A glycine set within a helix is the most distinctive residue of this site, a position with no side chain on a surface rich in methionine, isoleucine and leucine. It belongs to the target, a phage protein from Lactobacillus johnsonii, or possibly one domain of that protein.

Target sequence: MTEQQKQVLTAIAGFMLSAAYKIDQIETENEEEKSDGVGMIVSGVTQLVERFGLDEDEMTAKAGIAIMLDTVFDNFDTEASNFMDKLRKNLKGEN

The starting design is a 63-residue minibinder with two helices: MSLALDFIIGTLKYIEFQIKYYEKKLKESGDGDKEKIEKIISELEEIKKEFEKMKKVLEELEQ

Computed backbone of the complex, before any changes:
Amino acid sequence: MTEQQKQVLTAIAGFMLSAAYKIDQIETENEEEKSDGVGMIVSGVTQLVERFGLDEDEMTAKAGIAIMLDTVFDNFDTEASNFMDKLRKNLKGEN
Amino acid sequence: MSLALDFIIGTLKYIEFQIKYYEKKLKESGDGDKEKIEKIISELEEIKKEFEKMKKVLEELEQ
Repeated sequence: MTEQQKQVLTAIAGFMLSAAYKIDQIETENEEEKSDGVGMIVSGVTQLVERFGLDEDEMTAKAGIAIMLDTVFDNFDTEASNFMDKLRKNLKGEN
Repeated sequence: MSLALDFIIGTLKYIEFQIKYYEKKLKESGDGDKEKIEKIISELEEIKKEFEKMKKVLEELEQ
């Protein structure tokens, strides 16, 4: 896979993640169906990252920029930041 | 690449299913709810358009 192809897939995965975020923000009486759809999209993002070795930091940054352009900052950034900090610690092997 | 197309196509089907759900809910709603439901449909249709563009990009990468 070329570097250009990898960059395109990273952007696509980032937009998929931003779309999952936008869908999750829709107020609905059927939270179970929404959760299933969001989960499907996030699972697809995870599989793309693993299959093609995508840069998760770049992907998340693109998703965050897309969300910021469309919405005001909210609790999502805090939860995503906490998850990413935990992942970084595990990757460095820090106790 | 076909894995990425599979996810895009599956996501498009999910979005189309959600649009149909809200279109049905719009027919059943009173006047007070219609603007909220129409906004949801509009947002879903915008997301659908972005996925259709991504599908086209992936198809070009496979040539």

Every complex described here is a computed model, and every binding outcome is a prediction drawn from it rather than a measurement.

At the start, binder helix 1 runs along target G37, M40, I41, G44 and L48, while helix 2 lies against the target stretch from V8 to E27. Each candidate is built on the running best, initially the starting design.

The first candidate is A4->L + F7->S + I47->W. In helix 1, A4 touches target L48 and F7 covers target G44, Q47 and L48; in helix 2, I47 rests on target K22 and I23. Predicted binding is reduced. The model cannot place this binder reliably, so crowding by the larger side chains and loss of the ring are only possible explanations.

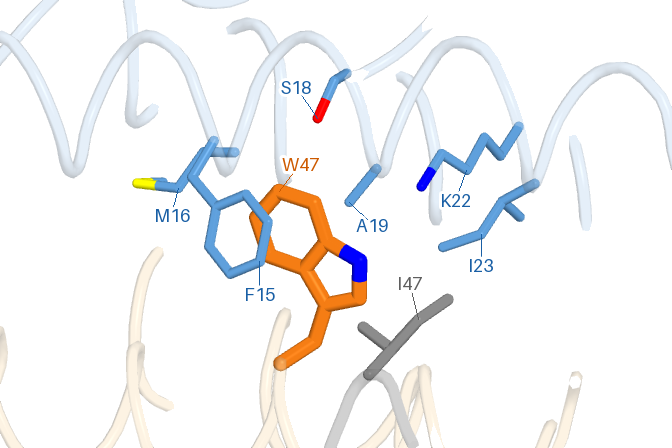
I47->W near target A19, K22 and I23, with the old side chain in gray, the new one in orange and target residues in blue. In every panel, a dashed line is a polar contact in that particular model; only those that persist from model to model count as bonds in the text.

T11->L replaces a helix 1 threonine that contacts target I41. Predicted binding is essentially unchanged, and the substitution is not kept. Leucine reaches target M40 as well as I41, while binder I8 and V57 meet target M16 and I12, respectively. Additional contacts evidently need not make a better design.

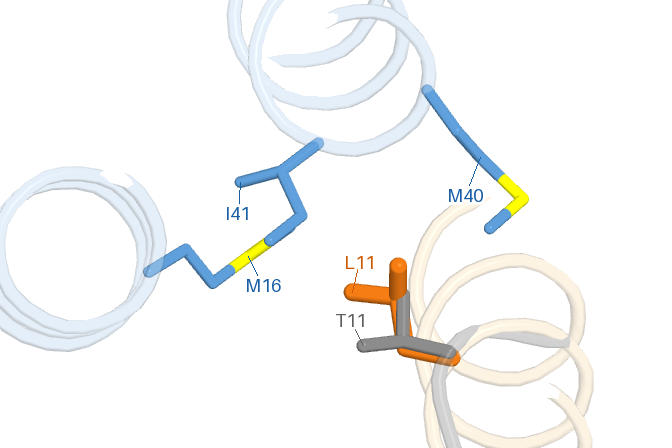
T11->L beside target M16, M40 and I41, with the old binder laid onto the new pose.

Y14->M + Y22->F + L58->V alters both helices. Y14 lies over target G37 and M40, Y22 hydrogen-bonds to target T28, and L58 touches target I12. The candidate scores below the running best, with no dependable pose. It gives up a ring, a hydroxyl and some aliphatic reach, any of which might matter.

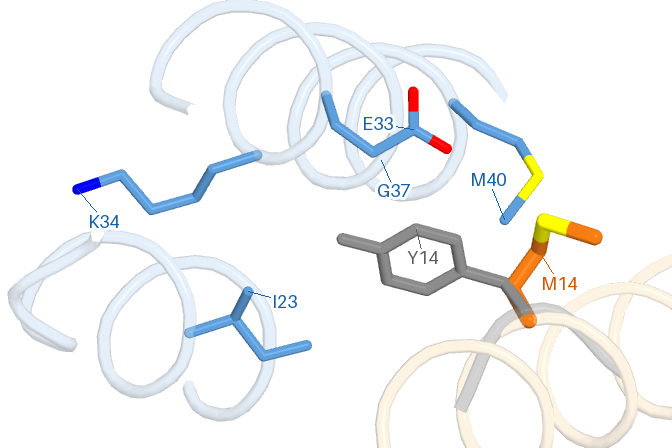
Y14->M near target G37 and M40, with the variant overlaid on the earlier design's pose.

Y14->F + I47->L + L61->R changes the tyrosine over target G37 and M40, the isoleucine on target K22 and I23, and a leucine that meets target V8 from the end of helix 2. Predicted affinity is lower, so the starting design stays. The placement is too uncertain to tell which substitution is responsible.

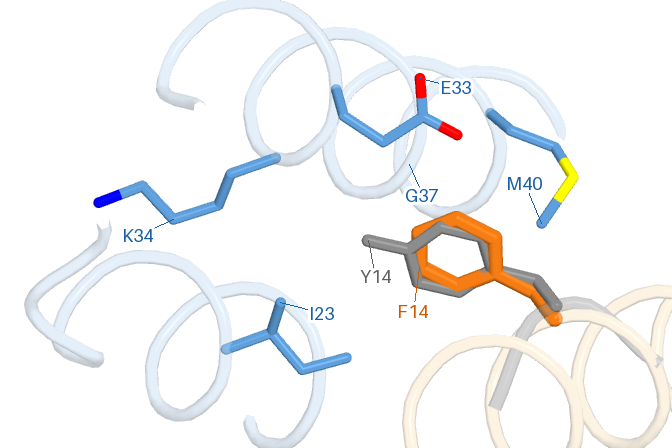
Y14->F near target G37 and M40, with the variant overlaid on the earlier design's pose.

Y14->W changes only the ring lying over target G37 and M40. The modelled interaction gets much stronger, and this becomes the running best. Tryptophan keeps both contacts, extends to target I23 and E33, and hydrogen-bonds to E33, although binder Y22 loses its bond to target T28. The glycine probably leaves a hollow that the broad indole fills better than tyrosine, with the ring NH available to the glutamate at its rim.

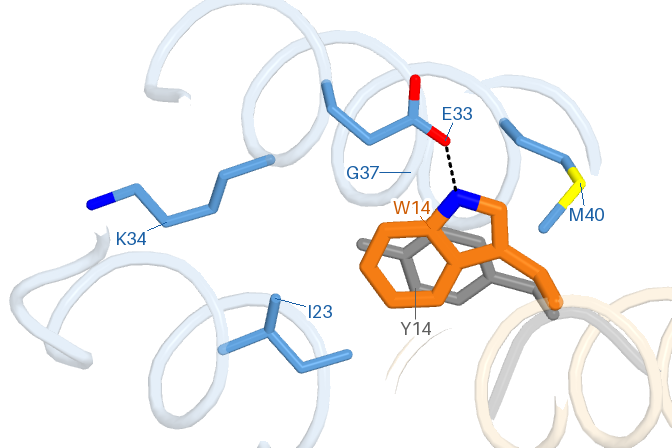
Y14->W among target I23, E33, K34, G37 and M40.

T11->S removes a methyl group from the threonine against target I41, one helical turn from binder W14. Predicted binding is improved, and serine is carried forward. It only grazes target M40 and I41, so the contacts do not explain the gain. A smaller neighbour may help the tryptophan settle, though leucine was tolerated here when position 14 was still tyrosine.

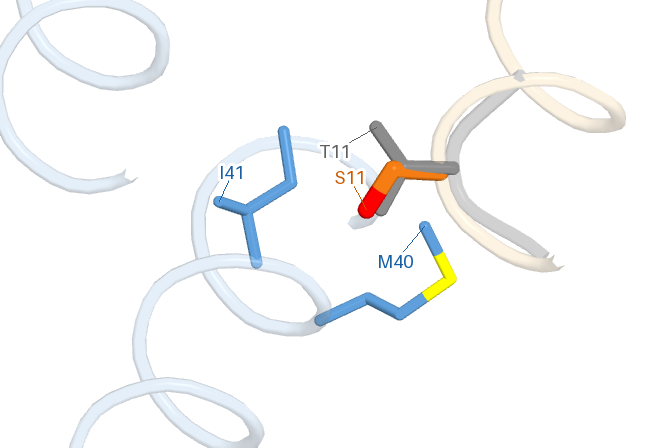
T11->S beside target M40 and I41.

M54->I + V57->T + L61->I reworks the far end of helix 2, where M54 contacts target I12, F15 and M16, V57 touches target I12, and L61 touches target V8. The modelled interface deteriorates. I54 misses target M16, T57 hydrogen-bonds to target R88, and I61 merely brushes target V8 and L91. Looser hydrophobic packing may outweigh the new polar contact.

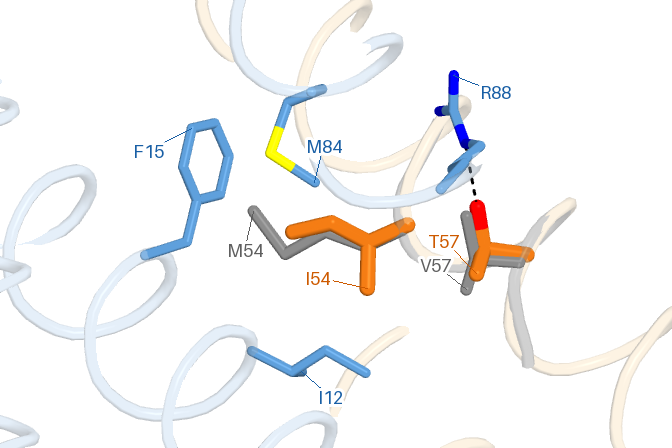
M54->I + V57->T near target I12, F15, M84 and R88, with the old binder laid onto the new pose.

A4->R + I8->Q + Y22->L lies entirely in helix 1. A4 sits against target L48, I8 skims target I12 and M16, and Y22 now hydrogen-bonds to the backbone of target E29. Predicted affinity is far lower, and no reliable complex emerges. Plausibly, charged and polar groups suit this greasy patch poorly; leucine also cannot supply the tyrosine's hydrogen bond.

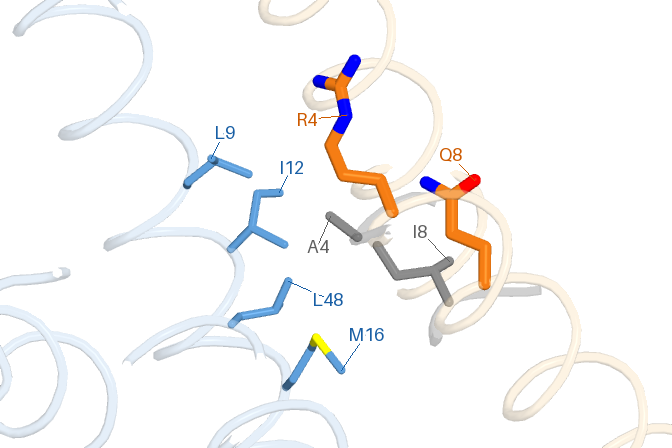
A4->R + I8->Q near target L9, I12, M16 and L48, with the variant overlaid on the earlier design's pose.

In F7->I + E46->S + K56->E, the phenylalanine covers target G44, Q47 and L48, while neither helix 2 residue has a lasting target contact. The candidate scores above the running best, and all three substitutions are kept. I7 has the same partners as the ring, and S46 and E56 remain unengaged. Binder I8 gains target M16, while binder L3 and A4 leave target L48. Helix 1 may be seating differently, but no single substitution can take the credit.

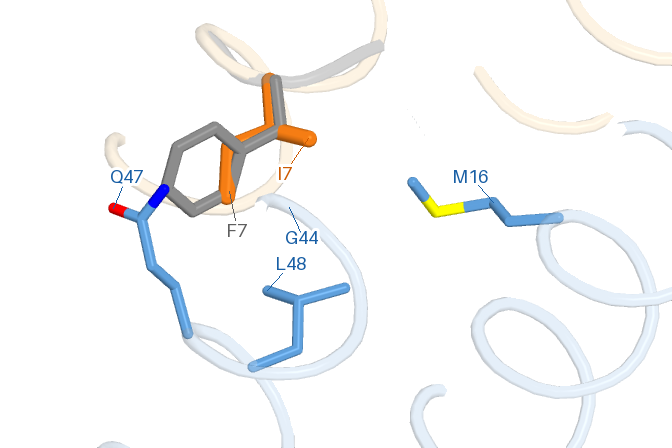
F7->I near target M16, G44, Q47 and L48, with the old binder laid onto the new pose.

I47->V shortens the helix 2 side chain on target K22 and I23. It scores level with the running best, so isoleucine stays. Valine holds both partners, which suggests that the extra carbon contributes little.

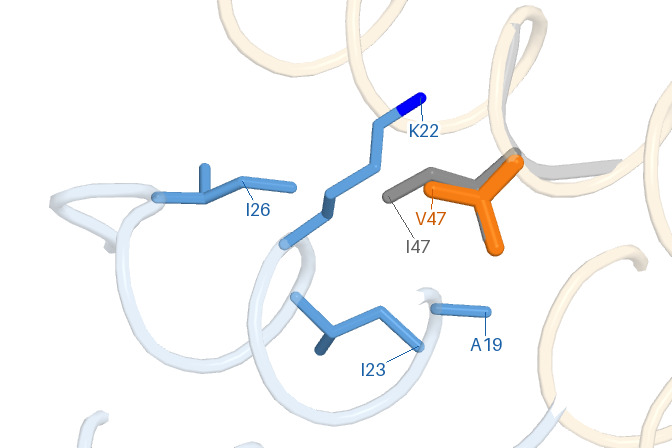
I47->V beside target A19, K22, I23 and I26.

E43->T replaces a helix 2 glutamate leaning on target loop residue I26. Predicted affinity hardly moves, and glutamate is retained. Threonine makes only glancing contact with I26, and binder Y22 switches its hydrogen bond from target E29 to T28. Neither difference appears decisive.

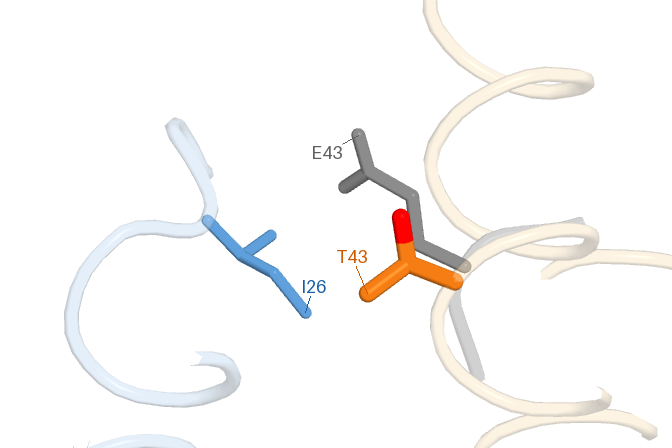
E43->T beside target I26.

F17->K puts a positive charge at a helix 1 position with no persistent target contact. The modelled interaction is about as strong as before, and the running best stands. Lysine just reaches target E33, against which binder W14 and Q18 gain packing, but contacts with target K34 and E29 are lost. These shifts may cancel out.

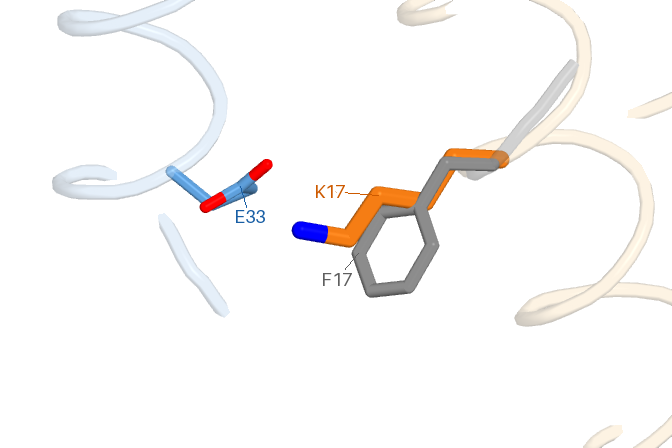
F17->K beside target E33.

M54->V + V57->F + L61->F redistributes bulk along helix 2. M54 contacts target I12, F15 and M16, V57 meets target I12, and L61 meets target Q5 and V8. Predicted binding is reduced. V54 falls short of target M16, while F57 and F61 rest on target V8 and Q5, respectively. Rings farther along the helix apparently do not replace the original packing.

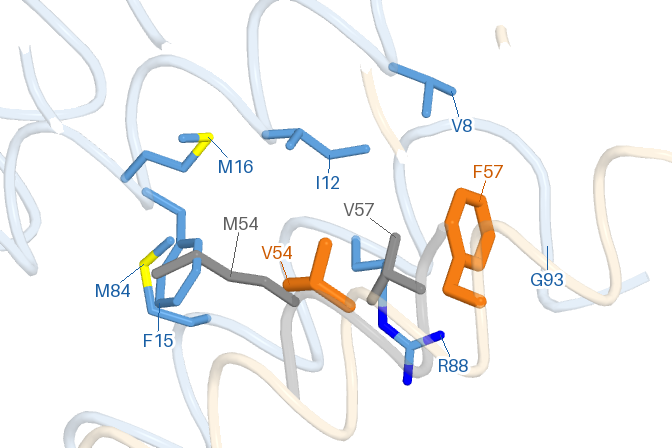
M54->V + V57->F near target V8, I12, F15 and M16.

M54->I alone changes the methionine spanning target I12, F15 and M16. The modelled interaction gets weaker. Isoleucine retains only target I12, and binder I7 loses target Q47. Here the cost belongs to one substitution: the long, flexible methionine probably reaches across a surface that a shorter, beta-branched residue cannot. That reading also fits the earlier combinations containing isoleucine or valine here.

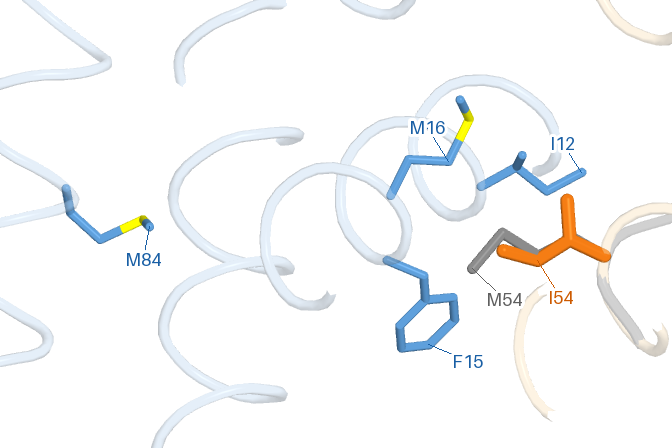
M54->I among target I12, F15, M16 and M84.

K53->S trims a helix 2 lysine that has no regular partner on the target. Predicted binding is about unchanged, and lysine stays. Serine finds no partner either, consistent with a position that matters little in this pose.

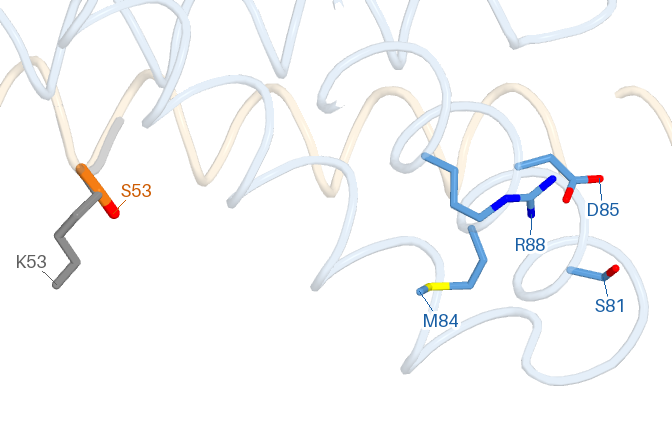
K53->S near target S81, M84, D85 and R88.

In L3->Q + K36->L + K49->M, L3 of helix 1 rests on target R51; in helix 2, K36 brushes target E27 and K49 has no stable contact. The candidate scores below the running best. Q3 adds a hydrogen bond to target R51, but L36 and M49 are unengaged and binder Y22 loses target E29. Removing positive charge near the target's acidic loop may cost more than the bond supplies.

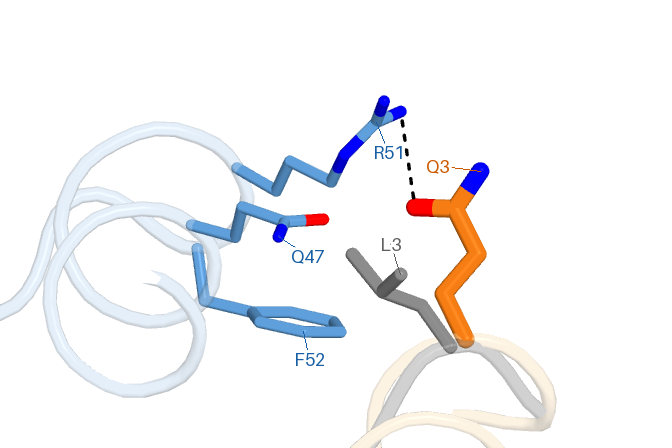
L3->Q near target Q47, R51 and F52.

F17->K + K39->R + E50->V changes two residues without steady target contacts, along with E50, which forms a salt bridge from helix 2 to target K22. The modelled interface improves, and all three are carried forward. K17 forms a salt bridge with target E33, R39 stays free, and V50 settles against target F76, D77 and A80. Valine may help the binder engage this additional target helix. Since F17->K alone was neutral, the gain seems to need at least one of its companions.

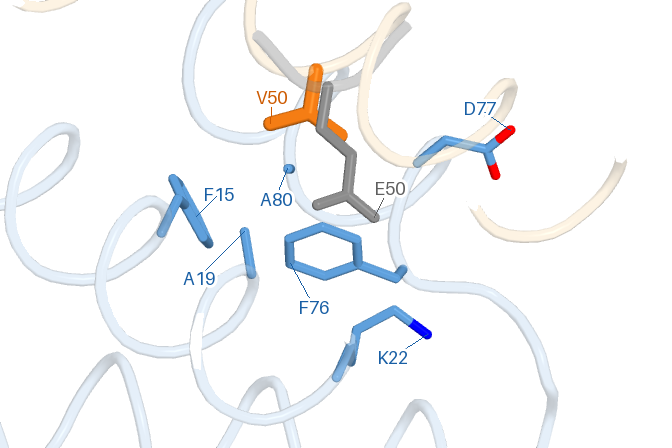
E50->V near target K22, F76, D77 and A80.

W14->H + I47->W + M54->F changes three packing positions. W14 contacts target I23, E33, G37 and M40, I47 touches target K22 and I23, and M54 now meets target I12, F15 and M84. Predicted affinity is far lower. H14 keeps only target G37 and M40 and loses the hydrogen bond to E33. W47 spreads over target S18, A19, K22 and F76, and F54 adds target M16. Losing the indole is a likely cause, given its earlier effect, though the two bulky replacements may contribute.

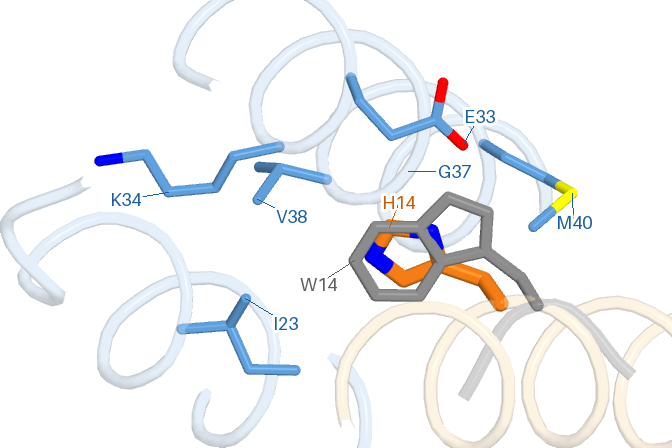
W14->H among target I23, E33, G37 and M40.

In A4->I + K53->L + V57->L, A4 lightly touches target L9 and L48. K53 now lies on target S81 and M84 and pairs with D85, close to the like-charged R88, while V57 contacts target M84 and R88. The modelled interface deteriorates. I4 meets target L9, L48 and F52, and L57 meets target V8, L87 and R88, but L53 keeps only target S81. The lost salt bridge may be responsible, or the added bulk may displace neighbours, since binder M1 and I7 also lose contacts.

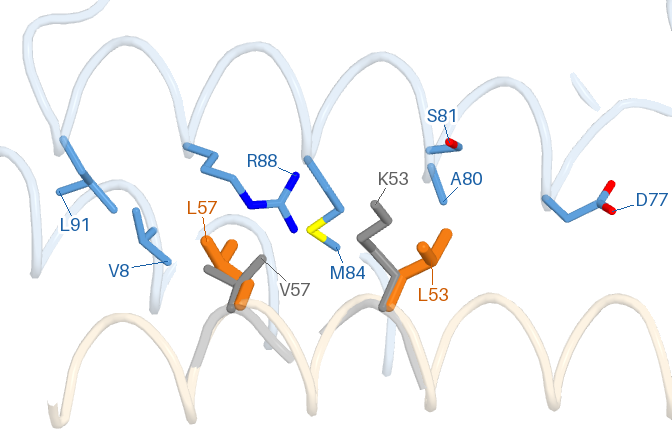
K53->L + V57->L near target V8, S81, M84 and R88.

The best design overall carries F7->I + T11->S + Y14->W + F17->K + K39->R + E46->S + E50->V + K56->E. Its interface is modelled with confidence, and its predicted binding is greatly improved over the start.

Final sequence: MSLALDIIIGSLKWIEKQIKYYEKKLKESGDGDKEKIERIISELESIKKVFEKMKEVLEELEQ

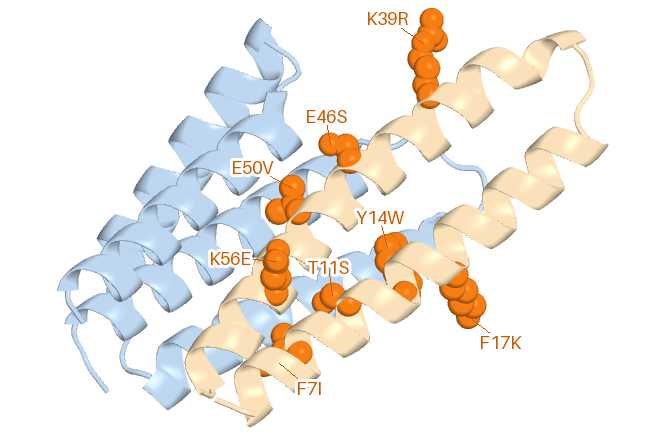
The whole final complex, with the target in pale blue, the binder in pale orange and side chains that differ from the start as orange spheres.

The predictions favor, above all, tryptophan at binder position 14, covering target G37 and M40, reaching I23 and hydrogen-bonding to E33. Single substitutions also support serine over threonine at position 11, and methionine over isoleucine at position 54, against target I12 and F15. Hydrophobic residues carry much of the remaining interface: isoleucine at 7 over target G44 and L48, isoleucine or valine at 47, and binder F51, L58 and L61 along the target helix bearing V8, I12 and M16.

With less certainty, because they arrive in combinations, the predictions favor lysine at 17 beside target E33 and valine at 50 against target F76 and A80. In the best model, binder S46, K53 and E56 also make polar contacts with target D77, D85 and R88, respectively, and binder K25 and K36 face the target's acidic loop.

The clearest thing to avoid is a short, branched residue at 54. Combined substitutions also argue against smaller side chains at 14, charged or polar residues at 4, 7 and 8, tryptophan at 47 and extra bulk at 57. On this target, the predictions reward a side chain that fits its local surface more consistently than one that simply touches more of it.